# Reading side-chain swaps in a minibinder for the mercuric resistance operon regulatory protein

The target is the mercuric resistance operon regulatory protein from Bacillota.

Target sequence: MKINEVSKKTGLSISTIRFYEKQNLIPEKFVSRDSNNYRNYSEDIIEYLLMIKTVHSVGFSLTEIKEIQKNNTDSVSTDTKIKLLQKKIEDVEKQKDNLNKTEAILNKMLKNKLNSKIDVN

Starting binder sequence: SRPPTPVEIAAEYMRLAPNEEAREQIRRLGEFYQRIQEKGGGDVDFYFFVLALLAVVGRSQEEVARRQ

A model of the two together, with the target as the first chain:
């Protein structure tokens, strides 16, 4: 399939898909070249890109995703992945706290706006 | 004694999904990862697969909770 269809099916912009490719986040087996040297993408790229998009959306950086995806042949890499997951859980918990604080501020701002509207003579 | 297949792992995570859209995403991820393993594997890390399943569940539950 062509990059336009990949973009439509993943919700990723064409520039984002090309950026992922440039960063070596996309395995070569998902990409080939047609007779005009345009990229041709396998169907499997859709789910692969959706995996990246979803993991990125919960707060993992592209650098962290690359570290998780690095091949490993020993227990040291397993320990590294465990540590990355533990760190991310901690970061998510901190982010939940920050979102709770933001929500409280927004509710206070809304309450002040509503009280001003009521108090207007 | 045998390790569960990616499809079997995904089925367990489907039970945590808050809606049909999330269940379908999880099912598709399991099928995809199983195809990658059957083709020789190596391009998608197993822990990244599990992380993606968890991310679908967590994001979907957050979207349900955010609804007003």
């Amino acid at each position: 399939m062509k990059i336009n269809e990949v973009s439509k099916k993943t919700g990723l912009s064409i520039s984002t898909i090309r950026f992922y490719e440039k960063q070596n986040l996309i395995p070569e087996k998902f990409v080939s070249r047609d007779s005009n040297n345009y990229r041709n993408y396998s169907e499997d790229i859709i789910e692969y890109l959706l995996m990246i998009k979803t993991v990125h959306s919960v707060g993992f950086s592209l650098t962290e995703i690359k570290e998780i995806q690095k091949n490993n042949t020993d227990s040291v890499s397993t320990d590294t992945k465990i540590k990355l997951l533990q760190k991310k859980i901690e970061d998510v918990e901190k982010q939940k706290d920050n979102l709770n604080k933001t929500e409280a501020i927004l509710n206070k701002m809304l309450k002040n706006k509503l009280n001003s509207k009521i108090d207007v003579n | 004694s045998r390790p569960p297949t990616p499809v079997e792992i995904a089925a367990e995570y489907m039970r945590l999904a808050p809606n049909e859209e999330a269940r379908e995403q999880i099912r598709r991820l399991g099928e995809f990862y199983q195809r990658i393993q059957e083709k020789g594997g190596g391009d998608v890390d197993f822990y990244f697969f599990v992380l993606a399943l968890l991310a679908v569940v967590g994001r979907s539950q957050e979207e349900v909770a955010r609804r007003q």

All structures and outcomes described here are predicted by a model, and none comes from an experiment.

## 1. R35Y

In the starting design, our first reference, Arg35 on the binder's second helix forms a salt bridge with the target's Asp44. What happens with tyrosine in its place?

Predicted binding is far weaker. The variant has no reliable placement on the target, but a likely cause is the loss of the positive charge that pairs with Asp44.

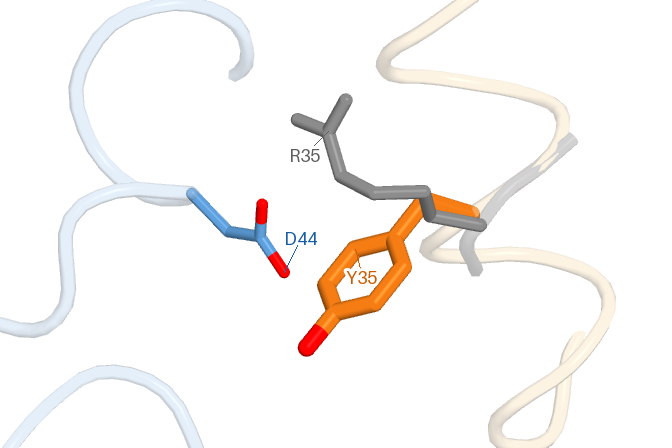
R35Y overlaid on the reference pose near target Asp44, with the old side chain gray, the new one orange and the target blue. The close-ups each come from a single predicted structure, whose polar contacts are dashed; the discussion ignores those that don't recur across predictions.

## 2. V44L

The binder's Val44 sits in a loop, against target Tyr48 and Met51. Does leucine, one carbon larger, make a difference?

Predicted binding is essentially unchanged, and the reference stays. Leu44 touches Tyr48 but not Met51, while binder Phe32 loses target Phe30 and binder Ala55 loses target Val55. This design seems able to absorb those small shifts.

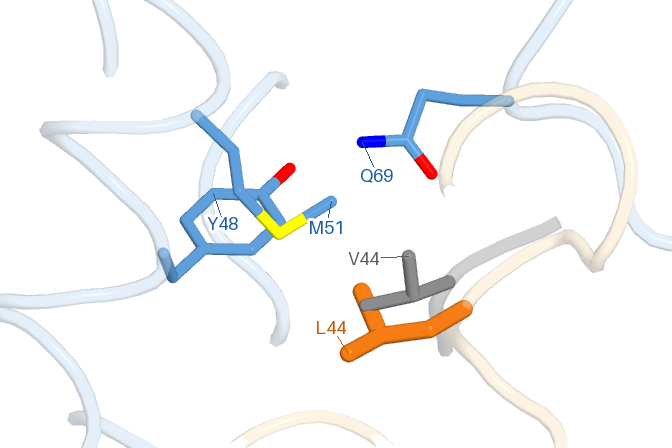
V44L beside target Tyr48, Met51 and Gln69.

## 3. F32Y

Phe32, on the binder's second helix, nestles among the target's Phe30, Asp44, Glu47, Tyr48 and Met51. What does adding a hydroxyl to its ring do?

The swap is predicted to diminish binding. No dependable bound structure emerges, though the hydroxyl may lack room or a hydrogen-bond partner.

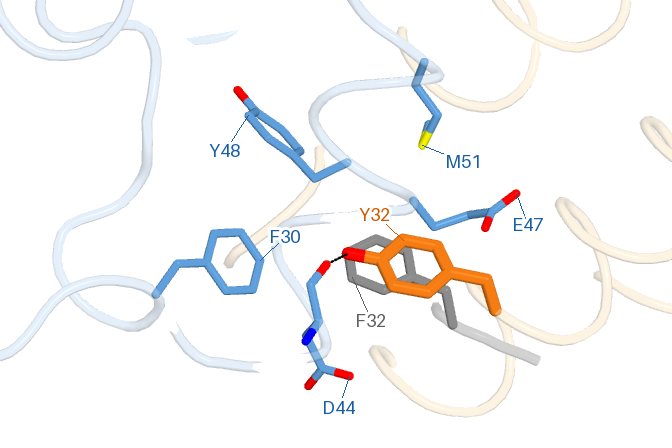
F32Y among target Phe30, Asp44, Glu47, Tyr48 and Met51.

## 4. F32R

The target residues around the binder's Phe32 include the acidic Asp44 and Glu47. How does a positively charged arginine fare there?

Predicted binding falls sharply, and the binder's position becomes uncertain. Nearby acids probably cannot make up for losing a nonpolar ring against target Phe30, Tyr48 and Met51.

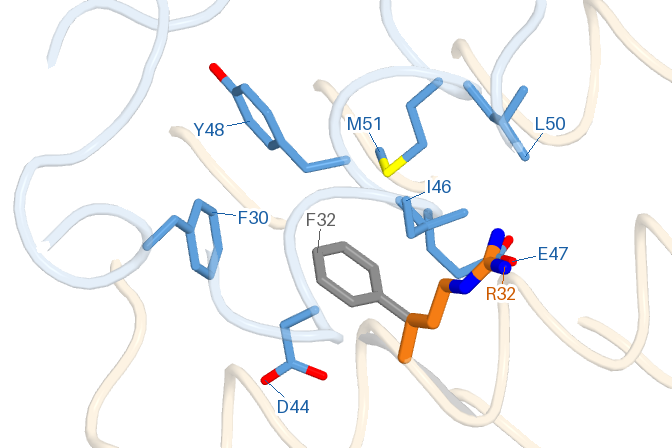
F32R overlaid on the reference pose, with target residues including Phe30, Asp44, Glu47, Tyr48 and Met51.

## 5. F48W

On the binder's third helix, Phe48 meets the target's Met51, Ile52, Val55, Ile65, Ile68 and Gln69. How does this mostly hydrophobic pocket respond to tryptophan?

Binding is predicted to be much weaker. The model settles on no convincing complex, perhaps because the double ring is too big for the pocket.

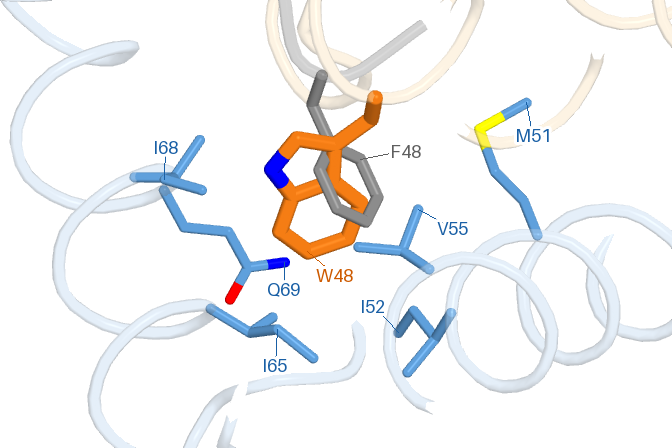
F48W among target Met51, Ile52, Val55, Ile65, Ile68 and Gln69.

## 6. V44H

Back in the binder's loop, Val44 rests against target Tyr48 and Met51. What if it becomes histidine?

This step is predicted to diminish binding greatly. There are no trustworthy contacts to inspect, but a polar ring plausibly suits this spot less well than a compact hydrocarbon.

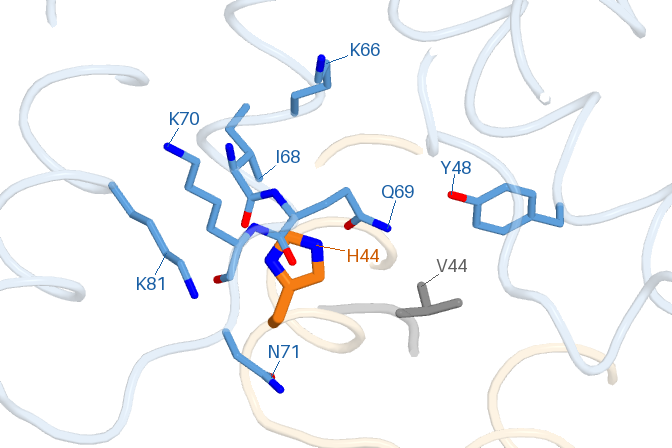
V44H overlaid on the reference pose, with target residues including Tyr48, Ile68 and Gln69.

## 7. R35F

The binder's Arg35 pairs with target Asp44. What comes of putting phenylalanine there?

Predicted binding is far weaker, and the bound arrangement is unresolved. Two uncharged rings now give the same result, which suggests that the salt bridge matters.

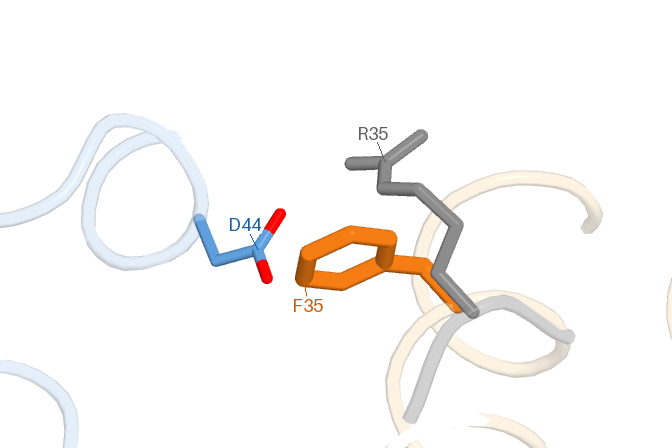
R35F overlaid on the reference pose near target Asp44.

## 8. R28V

Arg28, on the binder's second helix, lies along target Glu47 and forms a salt bridge with it. How does a short, nonpolar valine compare?

It is predicted to diminish binding severely, and the binder cannot be placed with confidence. Losing the charge pair is the likely cause, and valine's modest helix propensity may contribute.

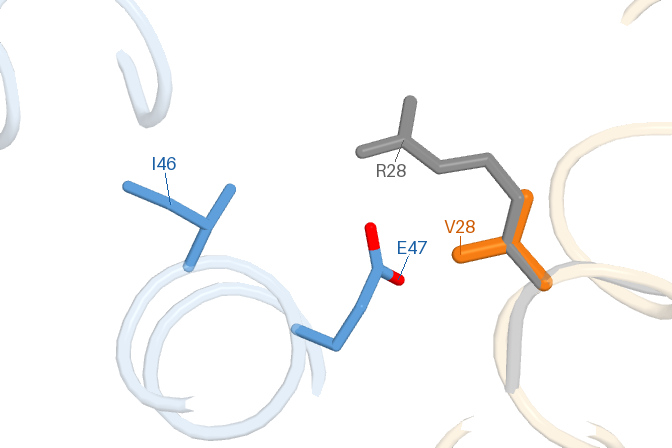
R28V overlaid on the reference pose near target Ile46 and Glu47.

## 9. A52L

The small Ala52 on the binder's third helix touches target Met51. What happens when leucine offers more hydrophobic surface?

Predicted binding drops steeply. With no credible pose, the reason is a guess: the helix may lie too close to the target to fit a larger side chain.

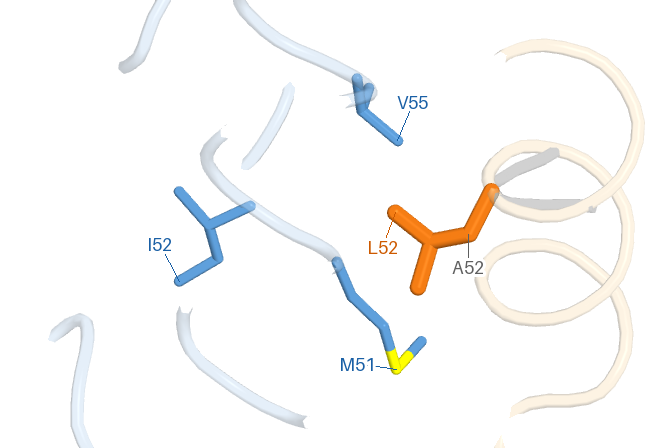
A52L overlaid on the reference pose near target Met51, Ile52 and Val55.

## 10. F32S

The binder's Phe32 spans target Phe30, Asp44, Glu47, Tyr48 and Met51. What is the effect of a small, polar serine?

The result is far weaker predicted binding, with no well-defined complex. Serine probably leaves the ring's space empty. Phenylalanine thus outranks tyrosine, arginine and serine here.

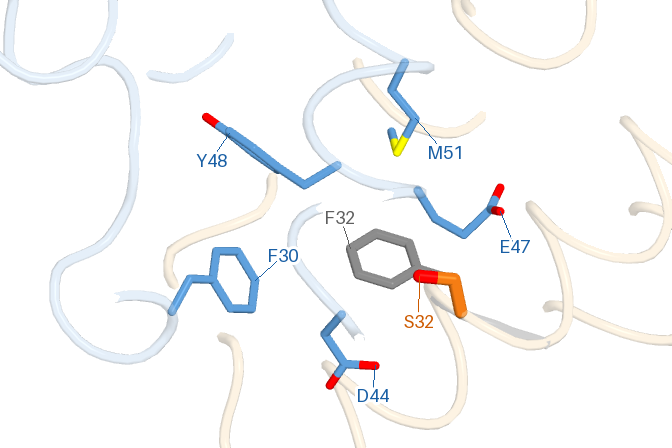
F32S overlaid on the reference pose among target Phe30, Asp44, Glu47, Tyr48 and Met51.

## 11. D45S

The binder's loop residue Asp45 touches target Gln69 and Lys81, with a hydrogen bond from its backbone to the former and a salt bridge to the latter. What does serine do here?

The swap is predicted to boost binding, and this variant becomes the reference. Ser45 gives up Lys81, keeps the Gln69 interactions and adds a hydrogen bond to the backbone of target Ile68. That short-range bond may seat the loop better than the salt bridge does.

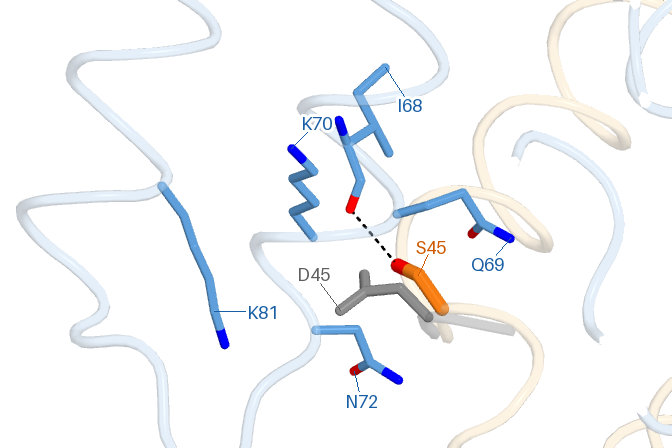
D45S with target residues including Ile68, Gln69 and Lys81.

## 12. F48V

In the new reference, binder Phe48 contacts target Tyr48, Met51, Ile52, Val55, Ile65, Ile68 and Gln69. What follows from shrinking it to valine?

Predicted binding holds about level, and Phe48 is retained. Val48 reaches only Met51, Ile68 and Gln69. Binder Ser45 now leans on target Ile68, while binder Ala52 and Ala55 lose target Met51 and Val55, respectively. The contacts do not explain the tolerance, but the pocket seems to accept less bulk more readily than extra bulk.

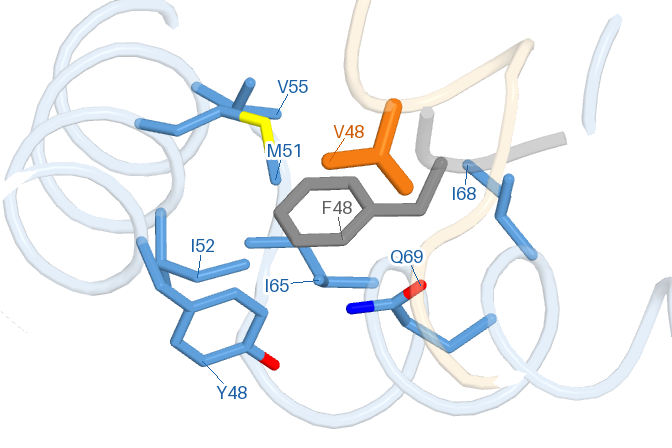
F48V among target Tyr48, Met51, Ile52, Val55, Ile65, Ile68 and Gln69.

## 13. Y47L

Tyr47, early in the binder's third helix, lies against target Lys81. How does leucine compare with the aromatic ring?

Predicted binding is far stronger, so Y47L joins D45S in the reference. Leu47 keeps Lys81 and also reaches target Ile68, although binder Arg59 loses a hydrogen bond to target Ser57. A branched aliphatic group probably fits better between Ile68 and the lysine's hydrocarbon stem.

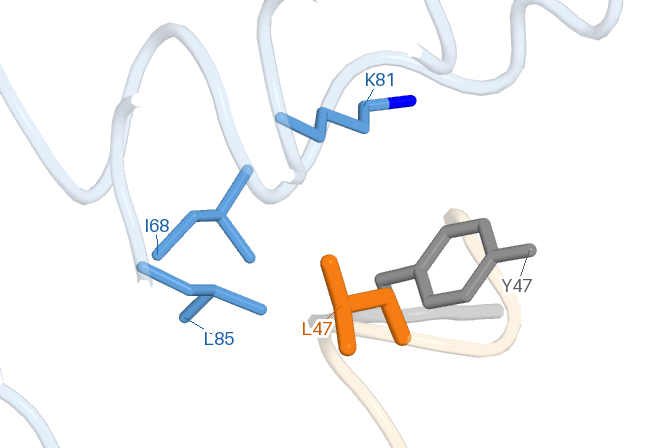
Y47L beside target Ile68, Lys81 and Leu85.

## 14. L47F

The binder's Leu47 now touches target Ile68 and Lys81. What about phenylalanine, a ring without tyrosine's hydroxyl?

Predicted binding is weaker, so leucine stays. Phe47 keeps both partners and adds target Leu85. Since both rings rank below leucine, shape appears to count for more than added contact.

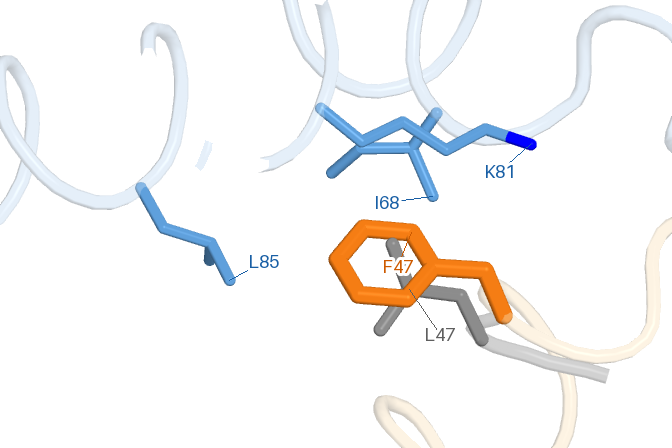
L47F beside target Ile68, Lys81 and Leu85.

## 15. I36K

Ile36, on the binder's second helix, rests on target Phe30. What changes with lysine?

This step is predicted to diminish binding substantially. Lys36 still touches Phe30 and forms a salt bridge with target Asp44, but binder Lys39 loses its own bridge to that residue. The design seemingly trades one charge pair for another while giving up a better hydrophobic partner for Phe30.

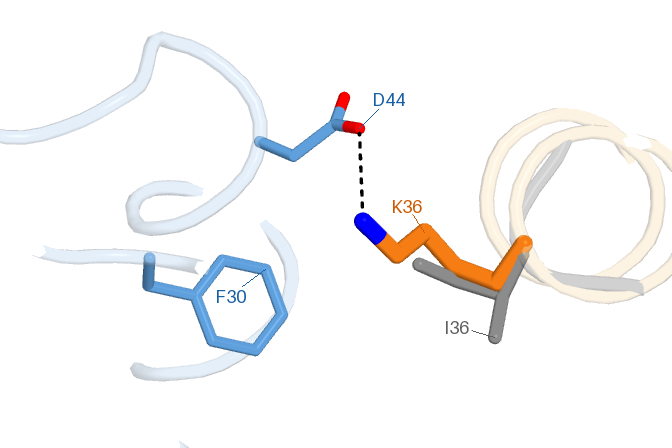
I36K beside target Phe30 and Asp44.

## 16. V44L

With D45S/Y47L in place, binder Val44 contacts only target Tyr48. How does the leucine swap from step 2 behave in this setting?

This time predicted binding is much weaker. Leu44 still touches Tyr48, and binder Arg59 regains its hydrogen bond to target Ser57, so the contacts offer no clear explanation. The neighboring swaps may leave the loop less free to accommodate leucine.

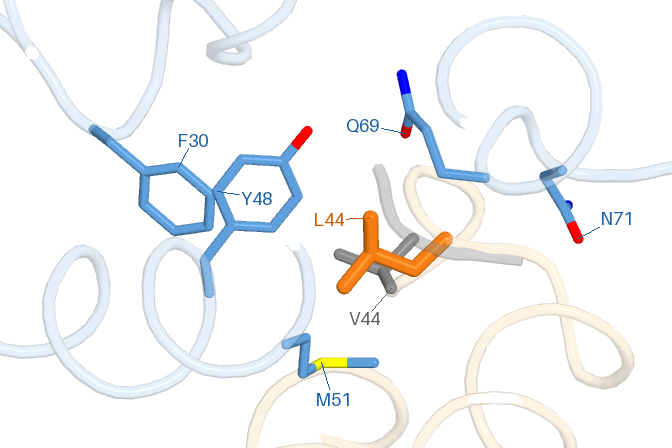
V44L with target Phe30, Tyr48, Met51, Gln69 and Asn71.

## 17. A52W

The binder's Ala52 still meets target Met51. What does tryptophan bring?

It brings far weaker predicted binding. Trp52 touches target Met51 and Val55, and binder Arg59 bonds to target Ser57, but binder Ala55 loses target Thr54 and Val55. As with leucine at position 52, the bulk probably disturbs how the helix sits.

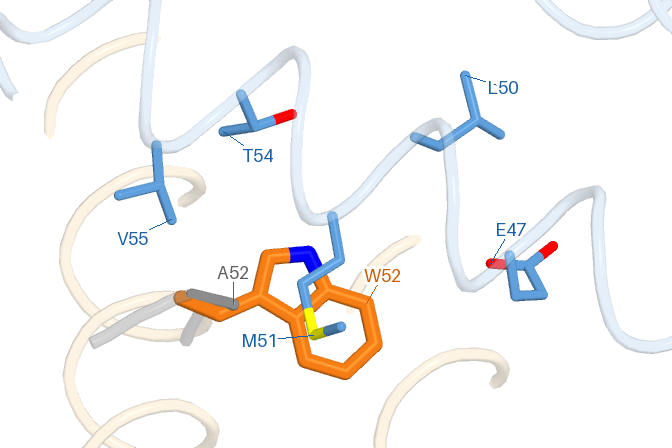
A52W with target Glu47, Leu50, Met51, Thr54 and Val55.

## 18. A55T

One turn along, binder Ala55 sits against the target's Thr54, Val55 and Val58. How is threonine received?

The swap is predicted to diminish binding markedly. Thr55 keeps Thr54 and Val58 but loses Val55, while binder Arg59 again bonds to target Ser57. A branched, partly polar side chain may fit poorly at such close quarters.

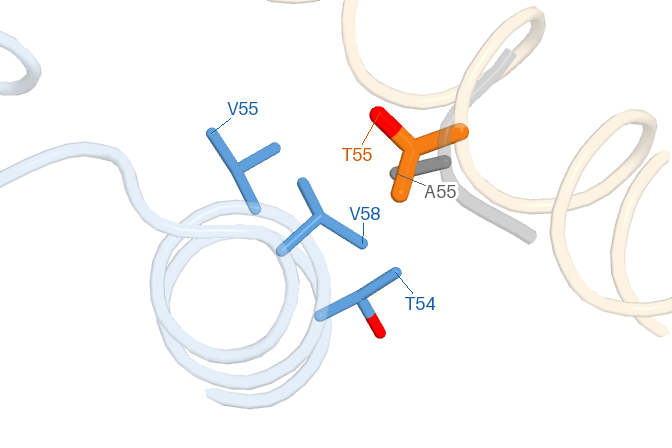
A55T beside target Thr54, Val55 and Val58.

## 19. V50E

Val50, on the binder's third helix, has no consistent contact with the target. Does glutamate there matter?

It is predicted to boost binding and is carried forward. Glu50 lies against target Lys81 and forms a salt bridge, plausibly replacing the charge pair removed by D45S. Nearby shifts may also contribute: binder Phe46 gains target Asp74 and Ser75, binder Ser45 alters its hydrogen bonding to target Gln69 and leaves Asn71, and binder Leu51 leaves target Ile68.

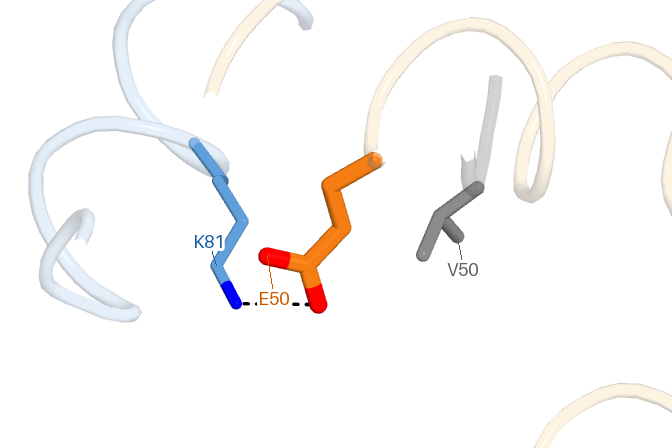
V50E beside target Lys81.

## The resulting design

The best design overall carries D45S/Y47L/V50E. Its predicted binding is far stronger than that of the start, and its interface is modelled with confidence.

Final binder sequence: SRPPTPVEIAAEYMRLAPNEEAREQIRRLGEFYQRIQEKGGGDVSFLFFELALLAVVGRSQEEVARRQ

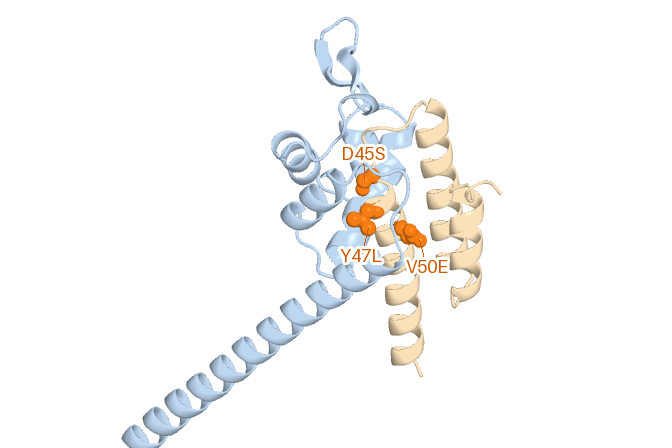
The whole final complex, with the target pale blue, the binder pale orange and the D45S/Y47L/V50E side chains as orange spheres.

## What this target wants from a binder

The predictions favor a hydrophobic center. On the binder's second helix, that means Phe32 against target Phe30, Tyr48 and Met51, with Ile36 also covering Phe30. On the third helix, they favor aliphatic Leu47 beside target Ile68, phenylalanine or valine at binder position 48, and small Ala52 and Ala55 facing target Met51 and Val58.

Around that center, they favor matched charges: binder Arg28 with target Glu47, binder Arg35 with target Asp44, and binder Glu50 with target Lys81. The binder's loop does best with compact Val44 against target Tyr48 and with Ser45 hydrogen-bonding to target Ile68 and Gln69.

On the binder, the predictions argue against removing either of those arginines, making positions 32 or 36 more polar, placing an aromatic ring at 47, or adding bulk at 48, 52 or 55. Extra bulk at 44 is also risky, since leucine is tolerated there in one design and costly in another.